# Questions at the Face of a Boletales Lectin Domain

What is the target? It is a Ricin B lectin domain-containing protein from Boletales, an order of mushrooms, and the sequence shown may be one domain of it. Domains of this family typically bind sugars.

Target sequence: MALLSNGQYRIFNAQFTTQDADLLLGSPTAAIAGVTDNSDSFNMVWNLTNIASQVNQFTLTNAAPTAQGAYASIDQTIIGAGVHGSSNAAIWTLLPAAQSGQYQIMAPSAVATVPSGLVWSLASGEGTQITLASIALNDLSQVWTFQPQSGNVARGLDELD

Where does the binder sit? It lies over a largely nonpolar surface: L95 and P96 on one strand, M106 on another, and P115, I135 and L137 on loops. Polar groups such as Q57, Q104, T113 and N138 lie among them. The binder, a 63-residue minibinder, meets this surface mainly with four strands.

Starting binder sequence: MYTIEEVIEIAKEAIREEFAENIEVVLSVSDKDGNFMFIYRDKDTGKLYFYRLTNGESLVLEI

In silico complex, binder last:
Amino acid sequence: MALLSNGQYRIFNAQFTTQDADLLLGSPTAAIAGVTDNSDSFNMVWNLTNIASQVNQFTLTNAAPTAQGAYASIDQTIIGAGVHGSSNAAIWTLLPAAQSGQYQIMAPSAVATVPSGLVWSLASGEGTQITLASIALNDLSQVWTFQPQSGNVARGLDELD
Amino acid sequence: MYTIEEVIEIAKEAIREEFAENIEVVLSVSDKDGNFMFIYRDKDTGKLYFYRLTNGESLVLEI
Repeated sequence: MALLSNGQYRIFNAQFTTQDADLLLGSPTAAIAGVTDNSDSFNMVWNLTNIASQVNQFTLTNAAPTAQGAYASIDQTIIGAGVHGSSNAAIWTLLPAAQSGQYQIMAPSAVATVPSGLVWSLASGEGTQITLASIALNDLSQVWTFQPQSGNVARGLDELD
Repeated sequence: MYTIEEVIEIAKEAIREEFAENIEVVLSVSDKDGNFMFIYRDKDTGKLYFYRLTNGESLVLEI
């Protein structure tokens, strides 16, 4: 059973807790970076789609109209590689971190049955591109939470007095 | 205190008792506080699993 359902999420960093994953300028091929959350921005909203034949593997597409359905992707699974928008999907693997609702996001490997051991990592600083780093147990900069975008936000907007 | 190698061996033994007898550890990480994770392959099915022991709590799931 998948750890997260299909749907829209903002993906917050557990160390830099005001920042979530943002496709810069909503541009289809731009860097994906840690940016201070803005509830009005779709550049930081991601459609999570689970892969039906593979447990806890998923794709992310950006919800901004300007992103034209760009995937969160990587060119090569190597340390320091930047996560960016692309028309080519990357299939990410979700790994539970130490606390309930916390996850690490592992990159695909060239050999499908060999885990890469490289995960999303965020350095300090507004607008810093998310890069791959060797998985570590106690590094909150590699830990992410997925805040659902749907439902409650839509109802809040409908509660106009 | 346990070395990193000792923690890995303890984890491998715990996995055999709980889930599968015939495993191959393909990735492992531990720290000095006794926390660790590993990814293993069940050699009989070829499936990959994630195991994590953090703050005395364990979790296993297929990936």

Everything here, structures and binding outcomes alike, is computed rather than measured. Each round changes the incumbent, the best design so far, and a change is kept only if the result is predicted to bind better.

## Around A97, I135 and L137

Binder R52, on strand 3, packs against target A97 and its side chain hydrogen-bonds to the backbone of L137. Hypothetically, would R52->D make this binder worse at binding the target or better?

Prediction: Worse. D52 makes only slight contact with L137, and binder D31 loses its own packing there. A likely reason is that aspartate is shorter and carries the opposite charge, so it cannot replace what arginine does. The incumbent stays.

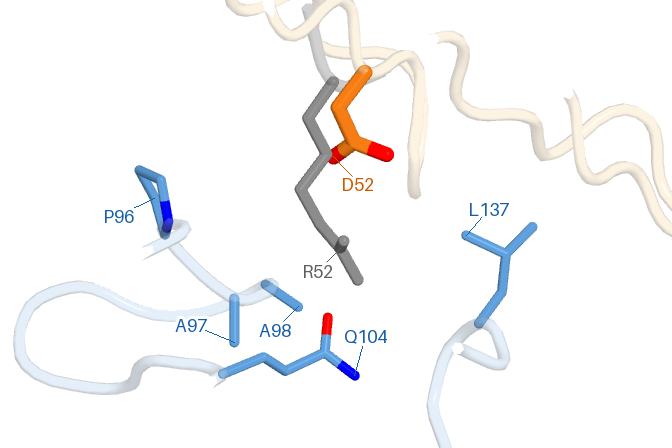
Close-up of R52->D with target residues P96, A97, A98, Q104 and L137; the old side chain is gray, the new one orange and the target blue. Only one of the repeated predictions is pictured each time, with dashes for its possible hydrogen bonds; a bond that most other predictions lack is treated as absent in the text.

The next round changes four positions. V29 packs on L137, D31 packs on L137 and hydrogen-bonds to N138, M37 covers I135 and L137, and L61 rests on P96. I'm sorry to bother you, but could you say whether V29->Q/D31->R/M37->E/L61->A is a favourable change for binding the target?

Prediction: No, strongly unfavourable. The modelled complex no longer settles into a reliable arrangement, so no new contacts can be read. Placing the charge of M37->E against nonpolar I135 and L137 probably hurts, though the round cannot separate the four substitutions. The incumbent is unchanged.

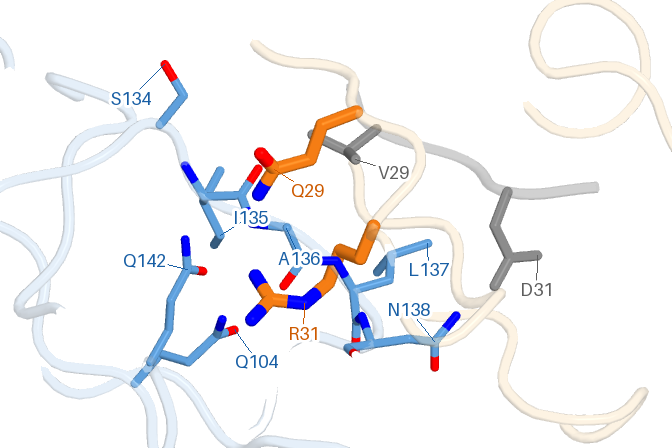
Close-up of V29->Q and D31->R, laid onto the earlier design's pose, with target residues Q104, S134, I135, A136, L137, N138 and Q142.

Three lightly placed residues change next, along with M37. L27 grazes P115, G117 and I135, while S30 and F36 each brush L137. Would you please tell me where the L27->E/S30->N/F36->H/M37->Y variant stands relative to the incumbent in terms of binding the target?

Prediction: Far behind the incumbent, which is retained. Again the model gives no dependable placement. L27->E brings a charge towards nonpolar P115 and I135, a plausible contributor, but no substitution is tested alone.

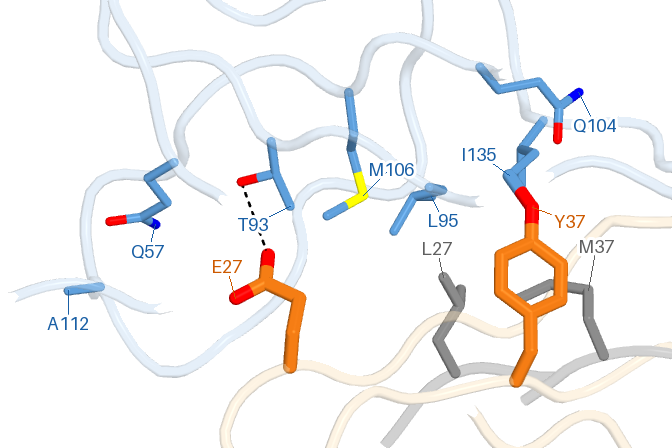
Close-up of M37->Y and L27->E with target residues Q57, T93, L95, Q104, M106, A112 and I135.

## From the P115 loop to P96

V26 packs on P115, R41 hydrogen-bonds through its side chain to the backbone of T113, L59 rests on P96, and E62 lies against V55. Does V26->E/R41->I/L59->P/E62->Q reduce the binder's affinity for the target?

Prediction: Yes, it reduces it greatly. No trustworthy pose emerges, so the new contacts are unknown. One likely factor is that isoleucine at 41 has no side-chain group able to hydrogen-bond, but the blame cannot be divided. The incumbent carries on.

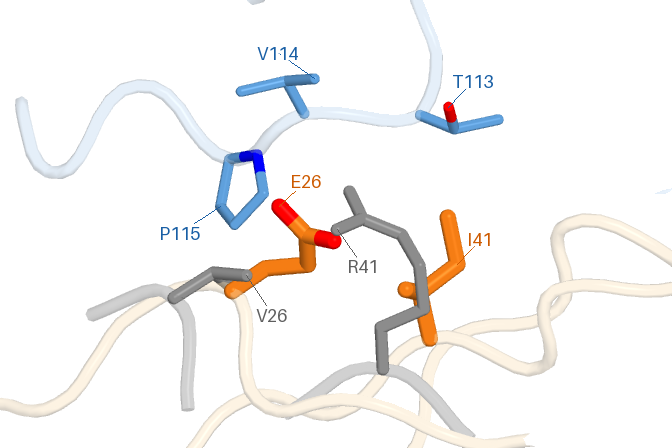
Close-up of R41->I and V26->E with target residues T113, V114 and P115.

I39 packs on M106 and P115, and F50 covers L95 and P96. Is I39->T/F50->H expected to be affinity-enhancing or affinity-reducing?

Prediction: Expected to be reducing, by a clear margin. T39 keeps P115 but not M106, and H50 keeps L95 but not P96. R52 gains a hydrogen bond to Q104, which does not rescue the pair. Both new side chains are more polar, which probably suits these nonpolar neighbours less well. The incumbent holds.

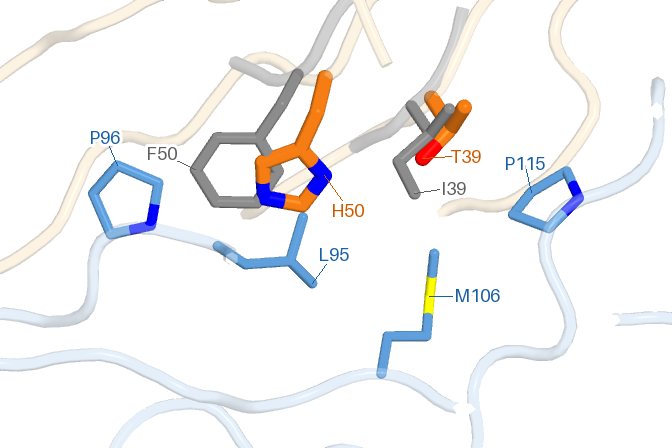
Close-up of F50->H and I39->T with target residues L95, P96, M106 and P115.

L48, on strand 3, packs against T113. Hypothetically, would L48->T make this binder worse at binding the target or better?

Prediction: Neither better nor worse. T48 touches P115 instead of T113, and R41 loses its hydrogen bond to the backbone of T113. The contacts alone do not explain why this costs so little. L48 stays in the incumbent.

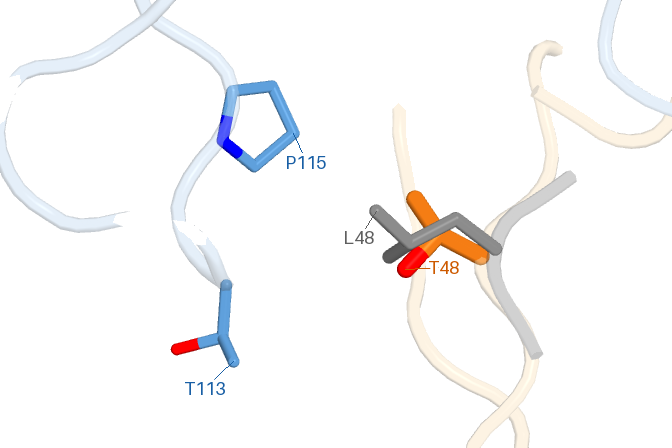
Close-up of L48->T with target residues T113 and P115.

V26 still packs on P115. I'm sorry to bother you, but could you say whether V26->M is a favourable change for binding the target?

Prediction: Neutral, neither favourable nor harmful. M26 reaches V114 as well as P115, while R52 loses its hydrogen bond to the backbone of L137. The longer nonpolar side chain's gain may be offset by that loss. The incumbent keeps V26.

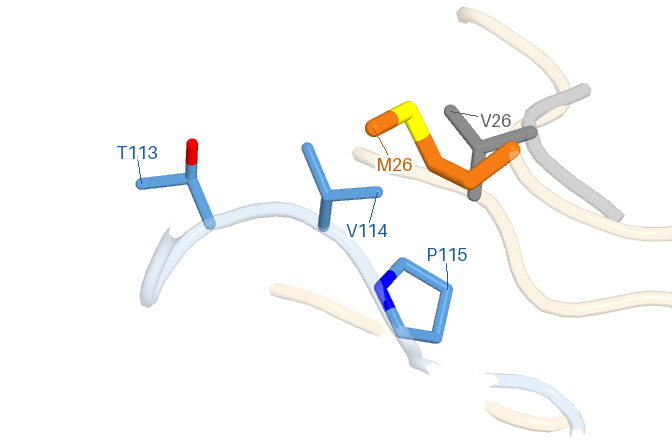
Close-up of V26->M with target residues T113, V114 and P115.

## Across the sheet, from L95 to N138

L27 skims P115, G117 and I135; D31 packs on L137 and hydrogen-bonds to N138; F50 covers L95 and P96; R52 packs on A97 and hydrogen-bonds to the backbone of L137. Would you please tell me where the L27->F/D31->G/F50->W/R52->I variant stands relative to the incumbent in terms of binding the target?

Prediction: Far behind the incumbent, which remains. The model cannot place this variant with confidence. Isoleucine at 52 gives up arginine's charge and hydrogen bonding, a probable part of the loss, but the other three substitutions may matter too.

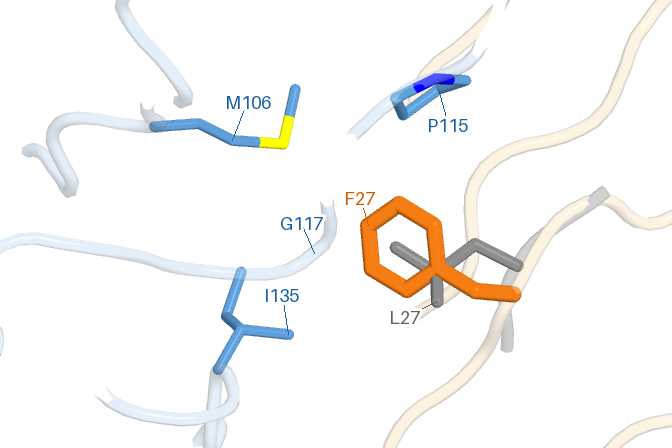
Close-up of L27->F with target residues M106, P115, G117 and I135.

S30 brushes L137, D31 packs on L137 and bonds to N138, L59 rests on P96, and E62 lies against V55. Does S30->E/D31->L/L59->V/E62->D reduce the binder's affinity for the target?

Prediction: Yes, it reduces it, and by a large amount. Once more there is no reliable pose to inspect. Leucine at 31 cannot offer the hydrogen bond that aspartate made, which may contribute. Nothing is carried forward.

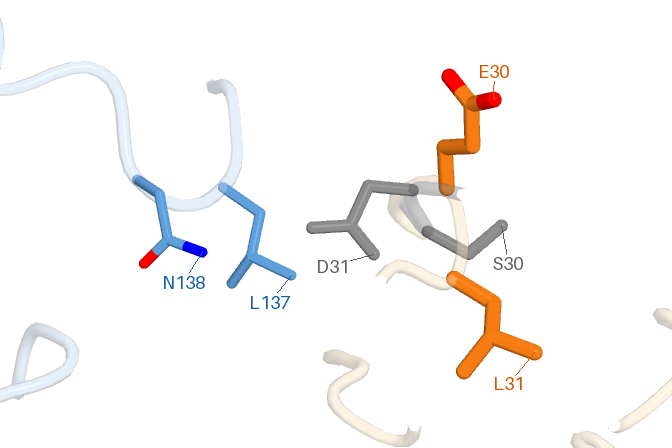
Close-up of D31->L and S30->E with target residues L137 and N138.

M37, on strand 2, packs on I135 and L137. Is M37->L expected to be affinity-enhancing or affinity-reducing?

Prediction: Expected to be enhancing, by a clear margin. L37 keeps L137 but gives up I135, while R41 now packs on T113. Leucine stays nonpolar, which suits L137, but the contacts do not fully explain the gain. L37 joins the incumbent.

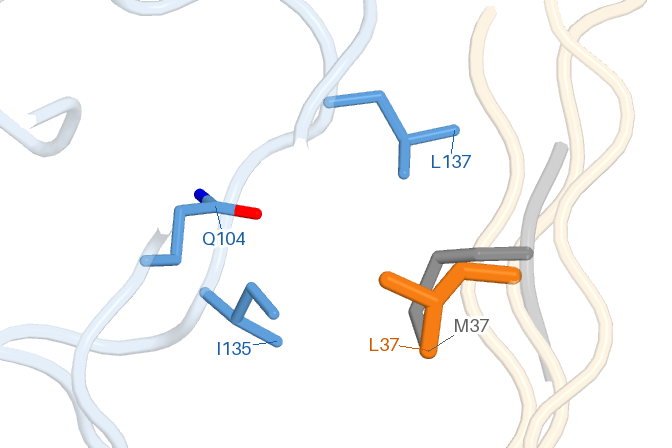
Close-up of M37->L with target residues Q104, I135 and L137.

## The V55 to P96 edge, and back across the sheet

F38 has no steady contact with the target, and L59 packs on P96. Hypothetically, would F38->I/L59->I make this binder worse at binding the target or better?

Prediction: Better. I38 still lacks a steady contact and I59 still packs on P96, while the backbone of I63 gains a hydrogen bond to Q57. That bond may help, but the two substitutions are not separated. Both enter the incumbent.

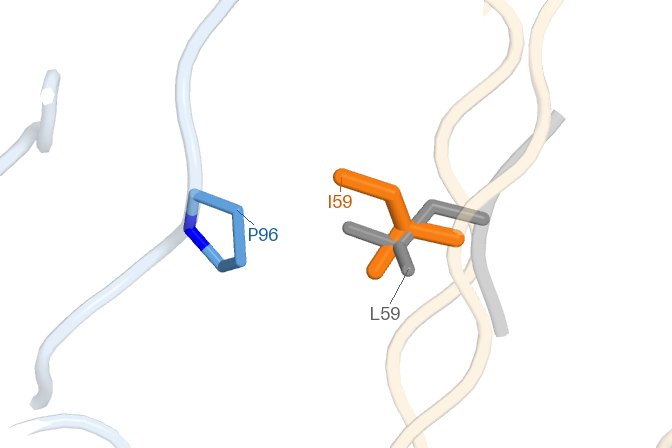
Close-up of L59->I with target residue P96.

E62 packs on V55, and its backbone hydrogen-bonds to N56. I'm sorry to bother you, but could you say whether E62->Y is a favourable change for binding the target?

Prediction: No, very unfavourable. Y62 still packs on V55 but loses the backbone bond to N56. I63 loses its backbone bond to Q57 and its packing on L95, and D31 leaves L137. The bulk of tyrosine probably disturbs this edge. The incumbent keeps E62.

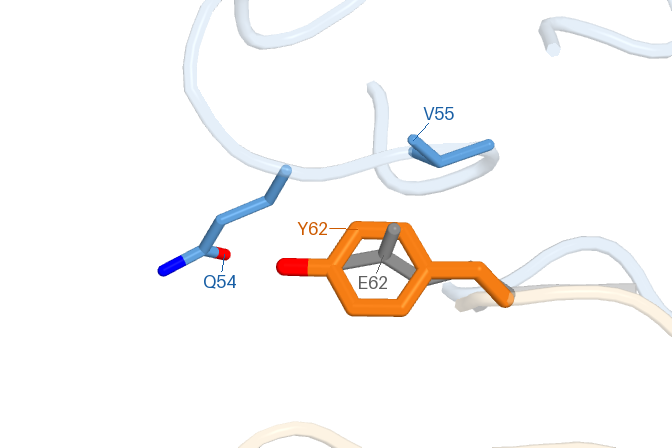
Close-up of E62->Y with target residues Q54 and V55.

In the incumbent, L37 packs on L137, and I39 covers M106 and P115. Would you please tell me where the L37->Y/I39->V variant stands relative to the incumbent in terms of binding the target?

Prediction: Far behind the incumbent, which stands. Y37 packs on I135 and L137 and hydrogen-bonds to Q104, yet V39 loses M106 and I63 loses its backbone bond to Q57. Valine's smaller size may explain the lost M106 contact; the size of the drop remains unexplained.

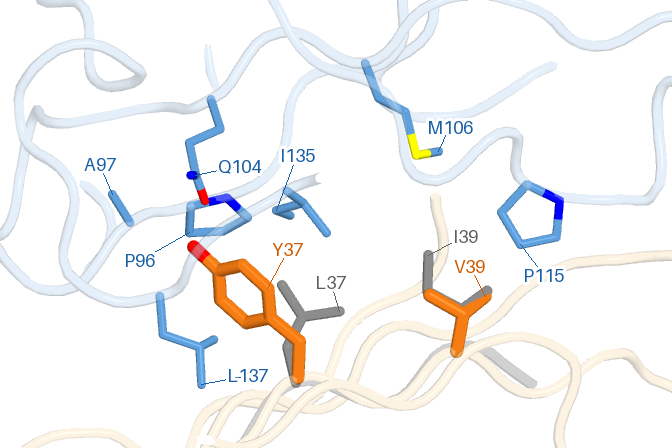
Close-up of L37->Y and I39->V with target residues P96, A97, Q104, M106, P115, I135 and L137.

V26 packs on P115, D31 on L137, L48 on T113 and P115, and T54 on A98. Does V26->I/D31->E/L48->Q/T54->I reduce the binder's affinity for the target?

Prediction: Yes, it reduces it severely. The predicted complex is too uncertain to show new contacts, so neither a mechanism nor a culprit can be named. The incumbent is kept.

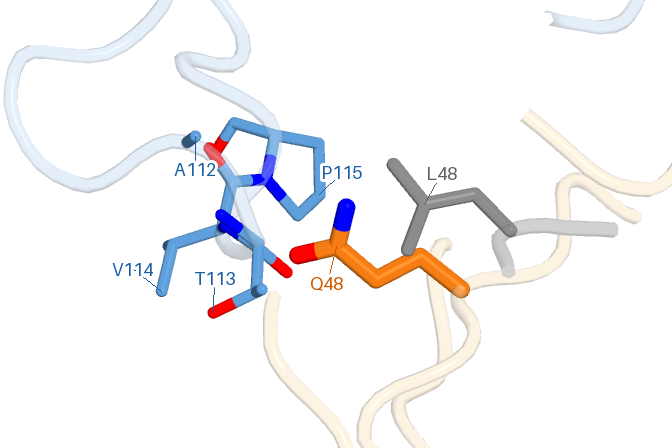
Close-up of L48->Q with target residues A112, T113, V114 and P115.

N35 grazes L137. F50 covers L95 and P96. R52 packs on A97 and hydrogen-bonds to Q104 and the backbone of L137. I63 packs on T93 and L95, with its backbone bonded to Q57. Is N35->V/F50->M/R52->M/I63->F expected to be affinity-enhancing or affinity-reducing?

Prediction: Expected to be strongly reducing. V35 packs on L137, M50 keeps only P96, M52 touches P96 and A97, and F63 retains T93 and L95 without the backbone bond. Elsewhere, D31 gains packing on N138, I39 loses M106, and R41 loses its hydrogen bonds to T113. Methionine's lack of charge probably explains the lost hydrogen bonds at 52, but the round isolates nothing. The incumbent remains.

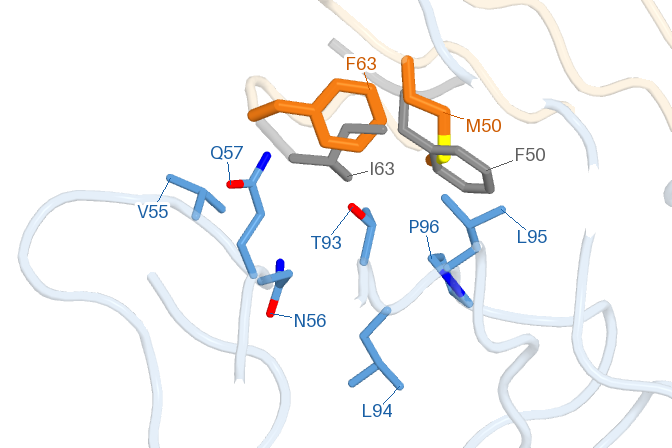
Close-up of I63->F and F50->M with target residues V55, N56, Q57, T93, L94, L95 and P96.

Y2 has no steady contact, L48 packs on T113 and P115, T54 on A98, and L61 on L3 and P96. Hypothetically, would Y2->L/L48->K/T54->S/L61->V make this binder worse at binding the target or better?

Prediction: Better. K48 hydrogen-bonds through its side chain to the backbone of A112 and still packs on T113. S54 keeps A98, V61 keeps P96 but not L3, and L2 remains without steady contact. R52 gains a hydrogen bond to the backbone of P96, while R41 loses its bonds to T113 and I63 its backbone bond to Q57. Lysine's polar, charged end plausibly helps, though credit belongs to the set. All four are carried forward.

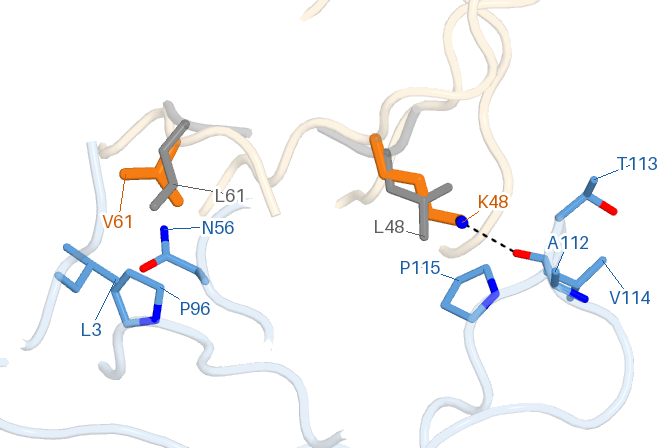
Close-up of L48->K and L61->V with target residues L3, N56, P96, A112, T113, V114 and P115.

This last incumbent is the overall best, predicted to bind far better than the starting design. It combines M37->L, F38->I, L59->I, Y2->L, L48->K, T54->S and L61->V.

Final binder sequence: MLTIEEVIEIAKEAIREEFAENIEVVLSVSDKDGNFLIIYRDKDTGKKYFYRLSNGESIVVEI

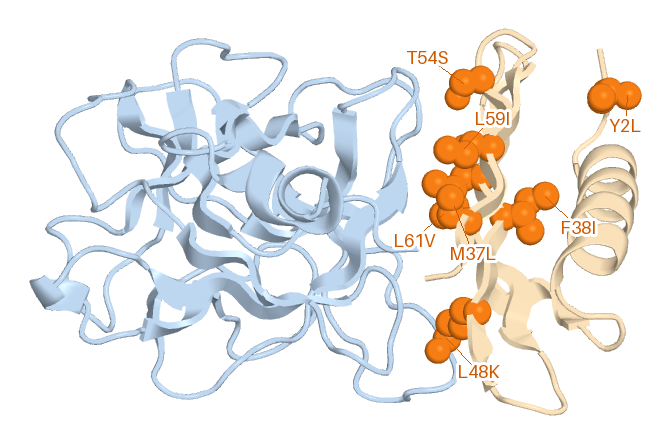
The whole final complex, with the target pale blue, the binder pale orange and the side chains that differ from the start shown as orange spheres.

## What this target wants from a binder

Which positions carry the interface? The predictions favor nonpolar side chains over the nonpolar surface: valine at 26 by P115, leucine at 37 by I135 and L137, isoleucine at 39 by M106 and P115, phenylalanine at 50 by L95 and P96, and isoleucine at 59 by P96. Only leucine at 37 is supported by a round of its own; methionine at 26 is predicted to do equally well.

Where does polarity belong? Arginine suits position 52, where it packs on A97 and hydrogen-bonds nearby; aspartate alone is predicted to weaken binding, and isoleucine and methionine appear only in losing sets. Position 48 tolerates threonine, and lysine belongs to a winning set, although glutamine appears in a losing one.

What should be avoided? Tyrosine at 62 is the clearest warning, since it fails alone. Charges at 26, 27 or 37 look risky beside nonpolar target residues, but each was tried only in company, so that advice stays provisional.